# Mutating a minibinder against an Asgard HTH hxlR-type protein

The target is an HTH hxlR-type domain-containing protein from the Asgard group: MMELDVTFFVRPAVWVVLKELSWGDRFEHDLSGKVEKEIDSTSMPFGEVADKLVGSEICYRFKGGEGNPYLTLTEKGWTITEKLLAIEDILKDWT

The starting design is a 92-residue minibinder: MTKEEFKERLRKKYEELLEKAKNPENGSPEEKRYGRKLYRVLSELVREGTEIVGEPFPEEIEKAEEEGDIEKALVKLLELLAPLVEAIAELA

In silico complex, binder last:
């Protein structure tokens, strides 16, 4: 069984993915590239991040053209993402 | 401002928020309003997050909330979500 705790949602790679998905659905390879660009080092491979987001029902995984997987935020995923964005706004306002 | 300068400012601000929550007598009214705003969002995030992962909401935080000690609850939330500052700094 996939090990998951609440701190997963505040990991940098997860934040990158959810923030990007708030702008629209994305292919997994585009998300992976974005994480690599923005995060110097990560302890969790992108495939594991994606699998955990799908397994927790934060994201749905669909197959697009040519079978390439893409992710979309679920209703549950939007709720989490909105809170992350709100936290970001609060902390940035304070800085 | 460089990204490293922003990261350092954010870390300092996070440490200030934690210190003011631990010592609420040292917080200005504005700092207390920001703390309560942050508390509400962090509490909701953890409550929804624990439901998603099938874990109970942390007892220490729940007790502080029941006692009406919002500053104590915020301290526990910030300590639980310590990676938050690094995540925001990486994305800024």
């Amino acid at each position: 069984m996939m090990e998951l705790d609440v701190t997963f949602f505040v990991r940098p790679a997860v934040w990158v993915v959810l923030k990007e998905l708030s702008w629209g659905d994305r292919f997994e390879h585009d998300l992976s590239g974005k994480v690599e660009k923005e995060i110097d080092s990560t302890s969790m491979p992108f495939g594991e991040v994606a699998d955990k987001l799908v397994g927790s029902e934060i994201c749905y995984r669909f197959k697009g053209g040519e079978g390439n997987p893409y992710l979309t935020l679920t209703e549950k995923g939007w709720t989490i993402t909105e809170k992350l964005l709100a936290i970001e706004d609060i902390l940035k306002d304070w800085t | 401002m460089t990204k490293e300068e922003f990261k350092e400012r954010l870390r300092k601000k996070y440490e200030e928020l934690l210190e003011k929550a631990k010592n609420p007598e040292n917080g200005s009214p504005e700092e207390k309003r920001y703390g309560r705003k942050l508390y509400r969002v962090l509490s909701e995030l953890v409550r929804e997050g624990t439901e998603i992962v099938g874990e109970p909401f942390p007892e220490e935080i729940e007790k502080a909330e029941e006692e009406g000690d919002i500053e104590k609850a915020l301290v526990k939330l910030l300590e639980l979500l310590a990676p938050l500052v690094e995540a925001i700094a990486e994305l800024a």

The site is largely helical and hydrophobic. Binder helix 1 and the start of helix 2 gather around target W94. The rest of helix 2 follows target I90, I87, K83 and I80 toward target F9, while helix 4 covers target V10, P12 and W15.

Nothing here is measured: all structures and binding effects are computed predictions. Each step mutates the running best, initially the starting design. Mutations always refer to the binder, and target residues are labelled as such.

## Step 1: K13E+E44R

K13 in helix 1 rests against target W94, and E44 in helix 2 forms a salt bridge with target K83. Binding to the target under K13E+E44R is predicted to be severely impaired.

The pose shifts. E13 still meets target W94, but R44 finds no stable partner. Placing a positive charge near the target's lysine may be costly, though the two charge reversals cannot be separated.

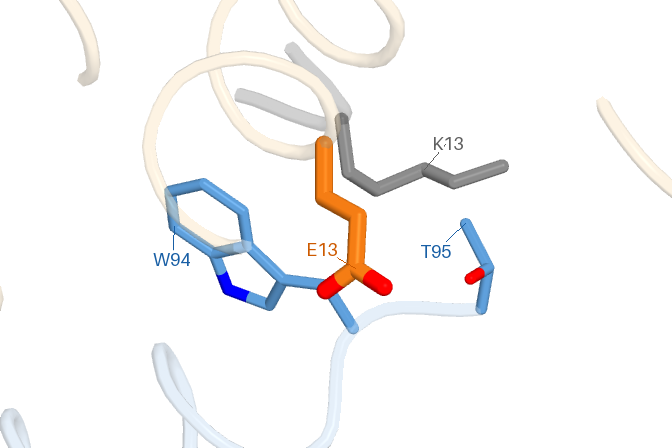
K13E near target W94 and T95, with the old binder laid onto the new pose; the old side chain is gray, the new one orange and target residues blue. The close-ups each come from a single predicted structure, whose polar contacts are dashed; a bond that most other predictions lack is treated as absent in the text.

## Step 2: Y34G

Y34 in helix 2 lies against target W94. With the running best as the baseline, Y34G sharply lowers predicted affinity.

The variant has no reliable binding pose. Glycine removes the side chain and favors helices poorly, so both packing and helix stability may suffer.

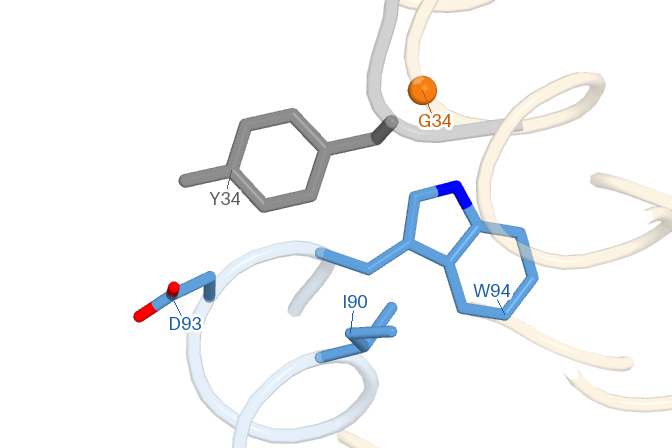
Y34G with target I90, D93 and W94.

## Step 3: I52V+E90A

I52, late in helix 2, nestles among target F9, I58, K76 and I80. E90 in helix 4 touches target I39, close to the like charge of target D40. With both mutations, the modelled complex seems far more loosely bound.

No dependable pose emerges. A smaller valine might underfill the pocket, outweighing any relief of charge repulsion, but neither mutation is tested alone.

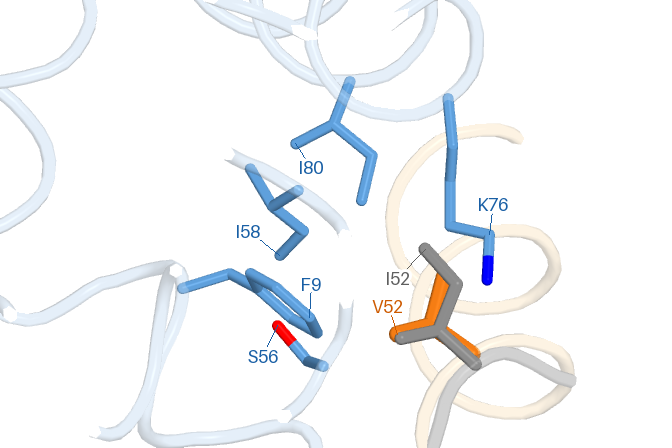
I52V among target F9, S56, I58, K76 and I80.

## Step 4: Y34Q+P83I

Y34 contacts target W94, and P83 in helix 4 contacts target V10. Relative to the running best, Y34Q+P83I is predicted to bind much worse.

The binder's placement is uncertain. Polar glutamine may be a poor partner for the tryptophan, although replacing the proline could also disturb helix 4.

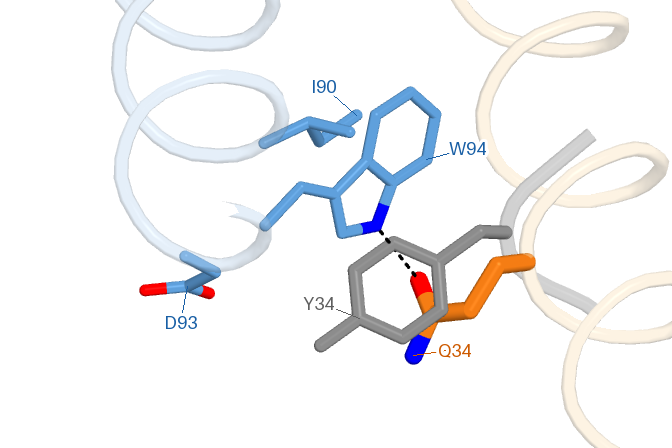
Y34Q with target I90, D93 and W94.

## Step 5: L17F+E31T+V41E

L17 in helix 1 and E31 in helix 2 both touch target W94. V41, midway along helix 2, sits against target K83, A86 and I87. Binding-wise, this variant is predicted to be heavily impaired.

It yields no trustworthy pose. Burying glutamate against nonpolar side chains is a plausible cause, but the mutations beside target W94 may share the blame.

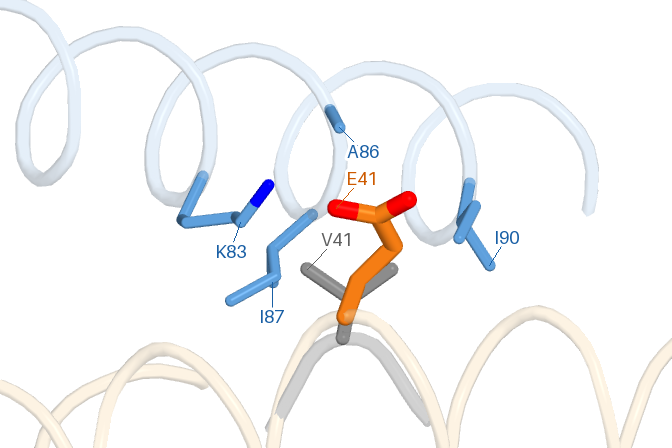
V41E with target K83, A86, I87 and I90.

## Step 6: L84A

Binder L84 in helix 4 reaches target V10, W15, I87 and L91. Predicted binding under L84A is greatly impaired.

The complex is no longer modelled with confidence. The leucine bridges separate stretches of the target chain, and alanine probably leaves a cavity between them.

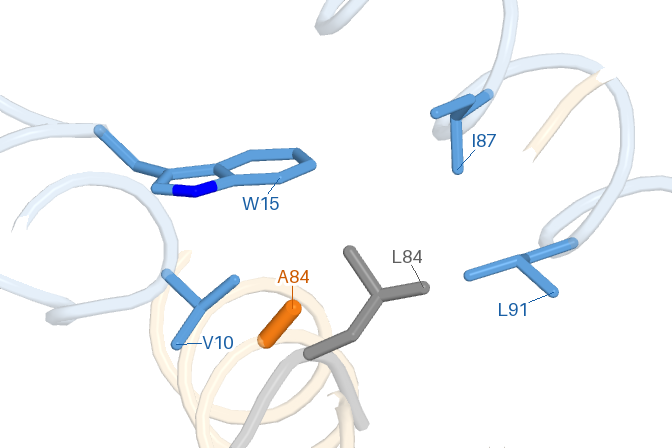
L84A with target V10, W15, I87 and L91.

## Step 7: R9E+K13E+E44D

In helix 1, R9 grazes target T95 and K13 meets target W94; E44 pairs with target K83. Against the running best, these mutations lower predicted affinity steeply.

No clear pose results. Added negative charge may suit an already acidic target poorly. K13E also appears in step 1, which makes it a suspect without isolating it.

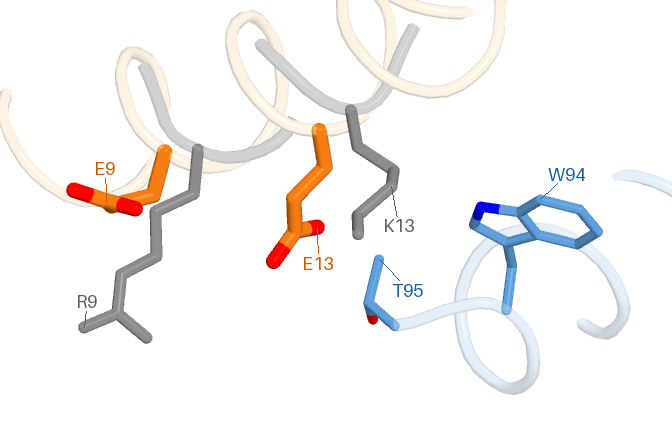
K13E and R9E near target W94 and T95.

## Step 8: E44Y+L84M

E44 makes its salt bridge to target K83, while binder L84 spans target V10, W15, I87 and L91. With E44Y+L84M, the modelled complex seems much more loosely bound.

Y44 touches the lysine but cannot pair with its charge. M84 keeps target W15 and I87 while losing target V10 and L91. Either loss could contribute.

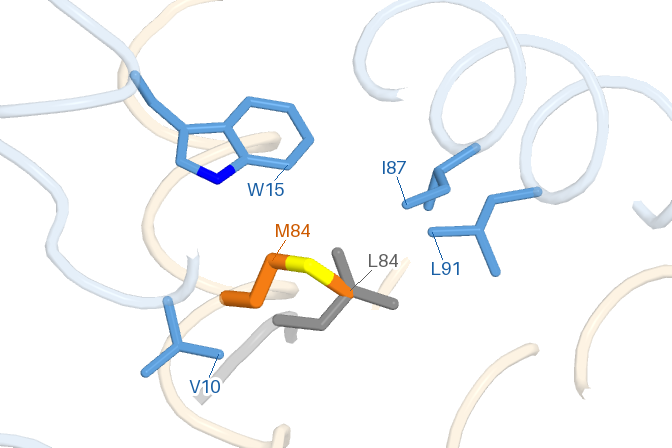
L84M with target V10, W15, I87 and L91.

## Step 9: Y34I

Y34 presents an aromatic ring to target W94. Relative to the running best, Y34I is predicted to bind better, and it is carried forward.

I34 keeps the same partner, so contacts alone do not explain the gain. Taken with the glycine and glutamine variants, it suggests a preference for hydrophobic bulk, with compact isoleucine perhaps fitting more easily than tyrosine.

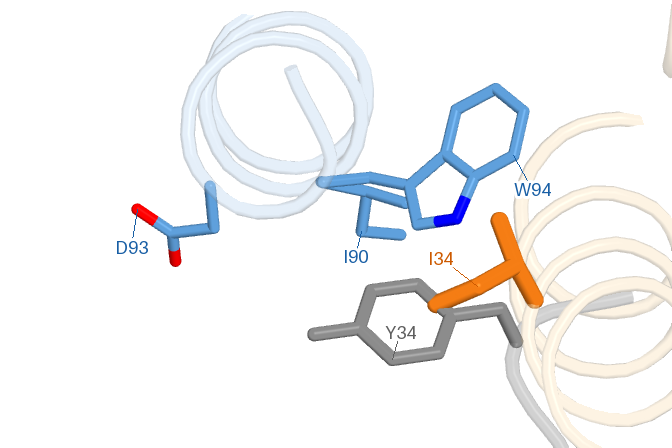
Y34I with target I90, D93 and W94.

## Step 10: L17M+E48L+L91F

L17 touches target W94. E48 in helix 2 hydrogen-bonds to target T79 and touches target I80, while binder L91 in helix 4 meets target W15 and E38. Binding-wise, the variant is predicted to be badly impaired.

M17 keeps its partner, F91 meets target W15 and V16, and L48 moves against target K83. The hydrogen bond disappears, and L45 and I52 also lose target I80. Helix 2 may be less well anchored, though no single mutation is isolated.

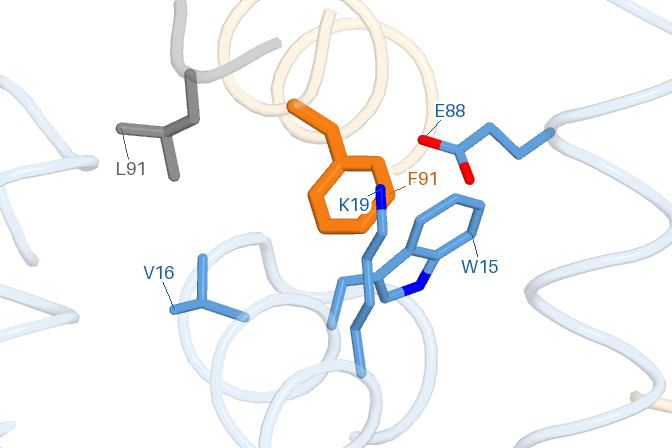
L91F near target W15, V16, K19 and E88, with the old binder laid onto the new pose.

## Step 11: P83M+I88Y

In helix 4, P83 brushes target V10 and P12, and I88 contacts target W15 and E88. Binding under P83M+I88Y is predicted to be impaired.

M83 reaches target T7 and V10, and Y88 adds target L91. However, I34 loses target W94 and L42 loses target I87. The larger side chains may gain local contact at the expense of helix 2's fit.

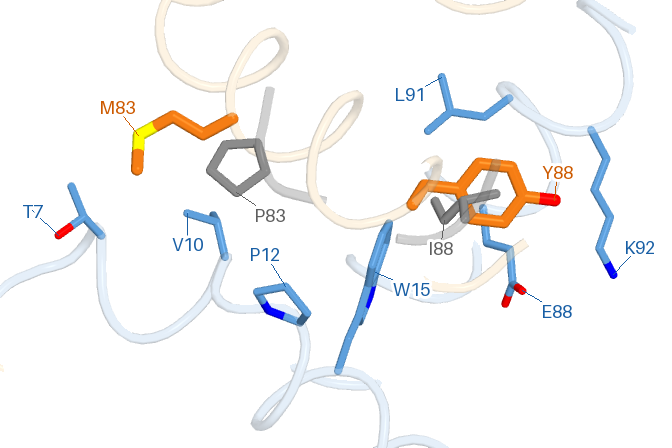
I88Y and P83M with target T7, V10, P12, W15, E88, L91 and K92.

## Step 12: E44D+L81A

In the running best, E44 touches target K83 without a salt bridge, and L81 in helix 4 contacts target I87. From this baseline, E44D+L81A raises predicted affinity and becomes the running best.

D44 stays against target K83, and A81 just reaches target V10. E48 gains a salt bridge to target K83, and binder L84 gains a backbone-to-backbone hydrogen bond with target V10. Shorter side chains may let the helices settle closer. The gain belongs to the pair, but it suggests E44D alone does not explain step 7.

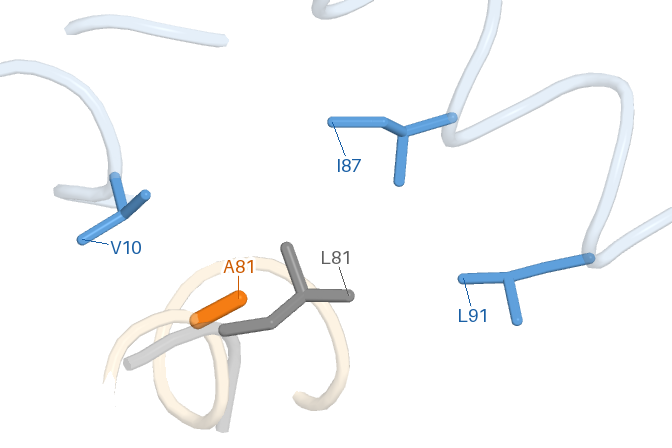
L81A with target V10, I87 and L91.

## Step 13: R9H+L45K+I52L

R9 touches target T95. In helix 2, L45 lies against target I80, K83 and L84, and I52 against target F9, S56, K76 and I80. With these mutations, the complex seems far more loosely bound in the prediction.

No convincing pose is found. L45K would put a positive charge into a hydrophobic patch beside target K83, a likely penalty, though the other mutations may contribute.

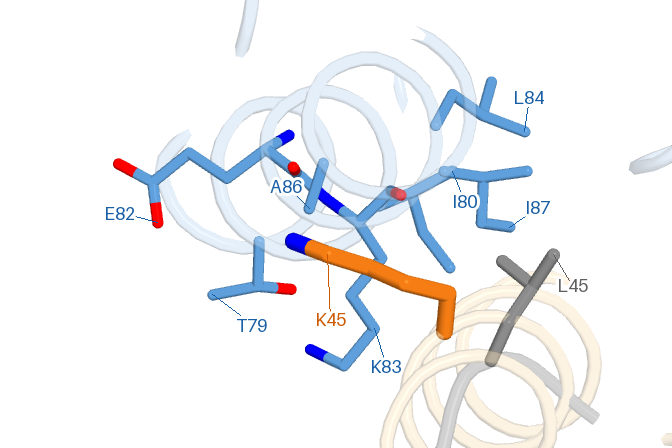
L45K near target T79, I80, E82, K83, L84, A86 and I87, with the variant laid onto the earlier design's pose.

## Step 14: L10A+G27A+L80M

L10 in helix 1 contacts target L91 and T95, loop residue G27 has no lasting target contact, and L80 in helix 4 skims target V10. Relative to the running best, this combination is expected to bind better, and it is carried forward.

Neither alanine holds a target contact, and M80 only brushes target V6 and V10. Elsewhere, K7 gains a salt bridge to target D40, E16 and K20 reach target W94, and F6 leaves target K92 and T95. Helix 1 appears to reseat, perhaps helped by the smaller residue 10, so the benefit may be indirect.

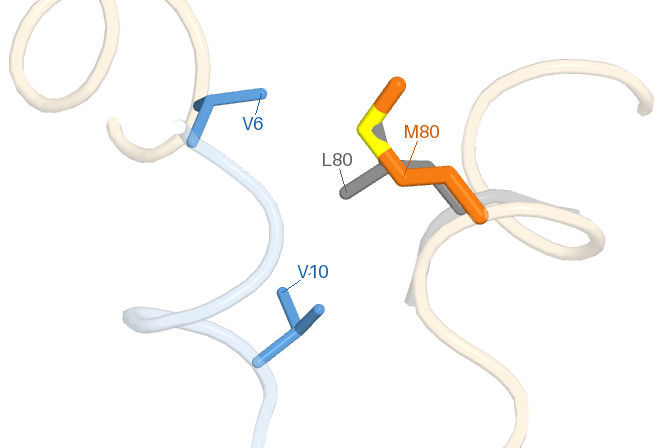
L80M with target V6 and V10.

## Step 15: L84M+A87K

Binder L84 touches target V10, W15 and L84, with a backbone hydrogen bond to target V10. A87, also in helix 4, meets target P12 and W15. Binding-wise, the variant is predicted to be essentially unchanged, so the running best stays.

M84 keeps those partners and adds target R11, but loses the hydrogen bond. K87 adds target I39 and a hydrogen bond to the backbone of target E38. Gains and losses may cancel. Given step 8, methionine's fit at 84 seems to depend on its surroundings.

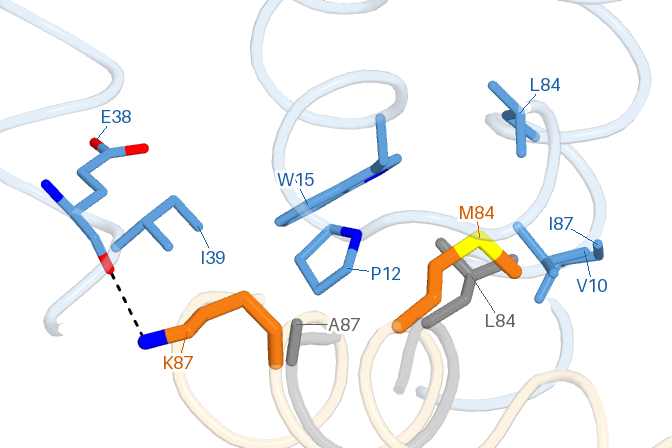
L84M and A87K with target V10, P12, W15, E38, I39, L84 and I87.

## Step 16: I34F+V85F+I88T

I34 contacts target D93 and W94. In helix 4, V85 touches target L91, and I88 touches target W15, E88 and L91. Predicted binding under these mutations is strongly impaired.

F34 meets target I90 and W94, while F85 and T88 retain only target L91. L38 loses target I90 and L91. The new rings may crowd the interface while threonine leaves target W15 less covered, but their shares are unknown.

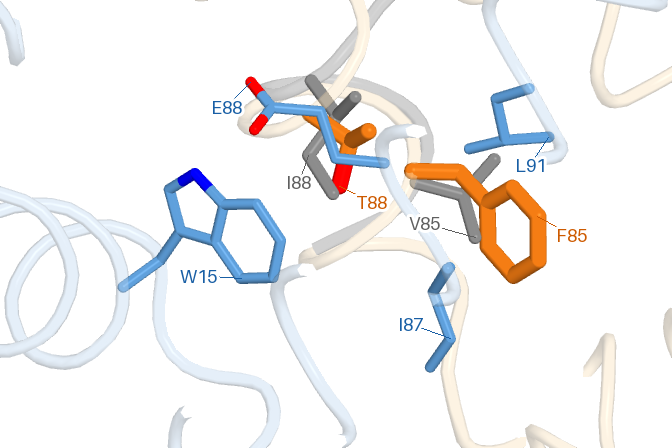
I88T and V85F with target W15, I87, E88 and L91.

## Step 17: L17E+E31R+V53A

L17 and E31 flank target W94, and V53 at the end of helix 2 touches target L4, D5 and F9. With the running best as the baseline, the combination lowers predicted affinity.

E17 still meets target W94 and R31 hydrogen-bonds to its backbone, but E16 and K20 lose it. A53 no longer reaches target F9. Weaker hydrophobic packing at both ends of the site may outweigh the new bond.

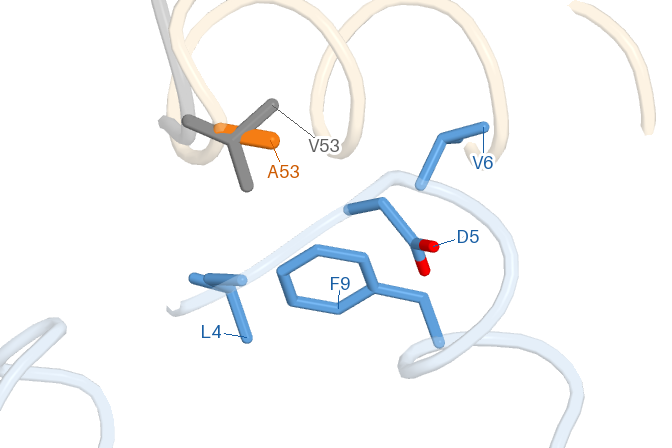
V53A with target L4, D5, V6 and F9.

## The resulting design and what the target wants

The overall best comes from step 14 and carries L10A+G27A+Y34I+E44D+L80M+L81A. It has a confidently modelled interface and is predicted to bind far better than the starting design.

Its sequence is: MTKEEFKERARKKYEELLEKAKNPENASPEEKRIGRKLYRVLSDLVREGTEIVGEPFPEEIEKAEEEGDIEKALVKLLEMAAPLVEAIAELA

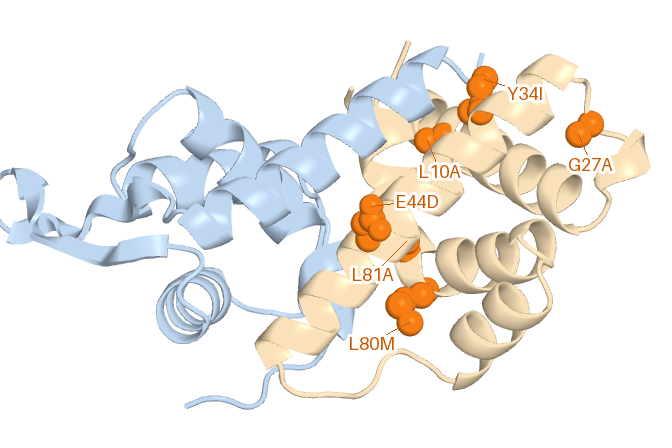
The final complex, with the target pale blue, the binder pale orange and side chains that differ from the start as orange spheres.

The predictions favor a closely fitted hydrophobic face. The clearest evidence comes from single mutations: binder position 34 prefers isoleucine to tyrosine or glycine against target W94, and position 84 needs more than alanine, with leucine serving well against target V10 and W15.

Evidence from combined mutations favors keeping V41 and L45 along the target helix bearing I80 and I87, I52 and V53 against target F9, I88 against target W15, and L17 beside target W94. Around this core, the favored design places acidic D44 and E48 near target K83, and basic K3 and K7 near target D40. Alanine at 10 and 81 accompanies predicted gains, so a larger side chain is not always an advantage.

The predictions argue against charges at 41 or 45, acidic replacements in helix 1, loss of the acid at 44 or 48, and new aromatic bulk in helix 4, although each is seen only alongside other mutations. A new local contact seems worthwhile only when the rest of the interface stays seated.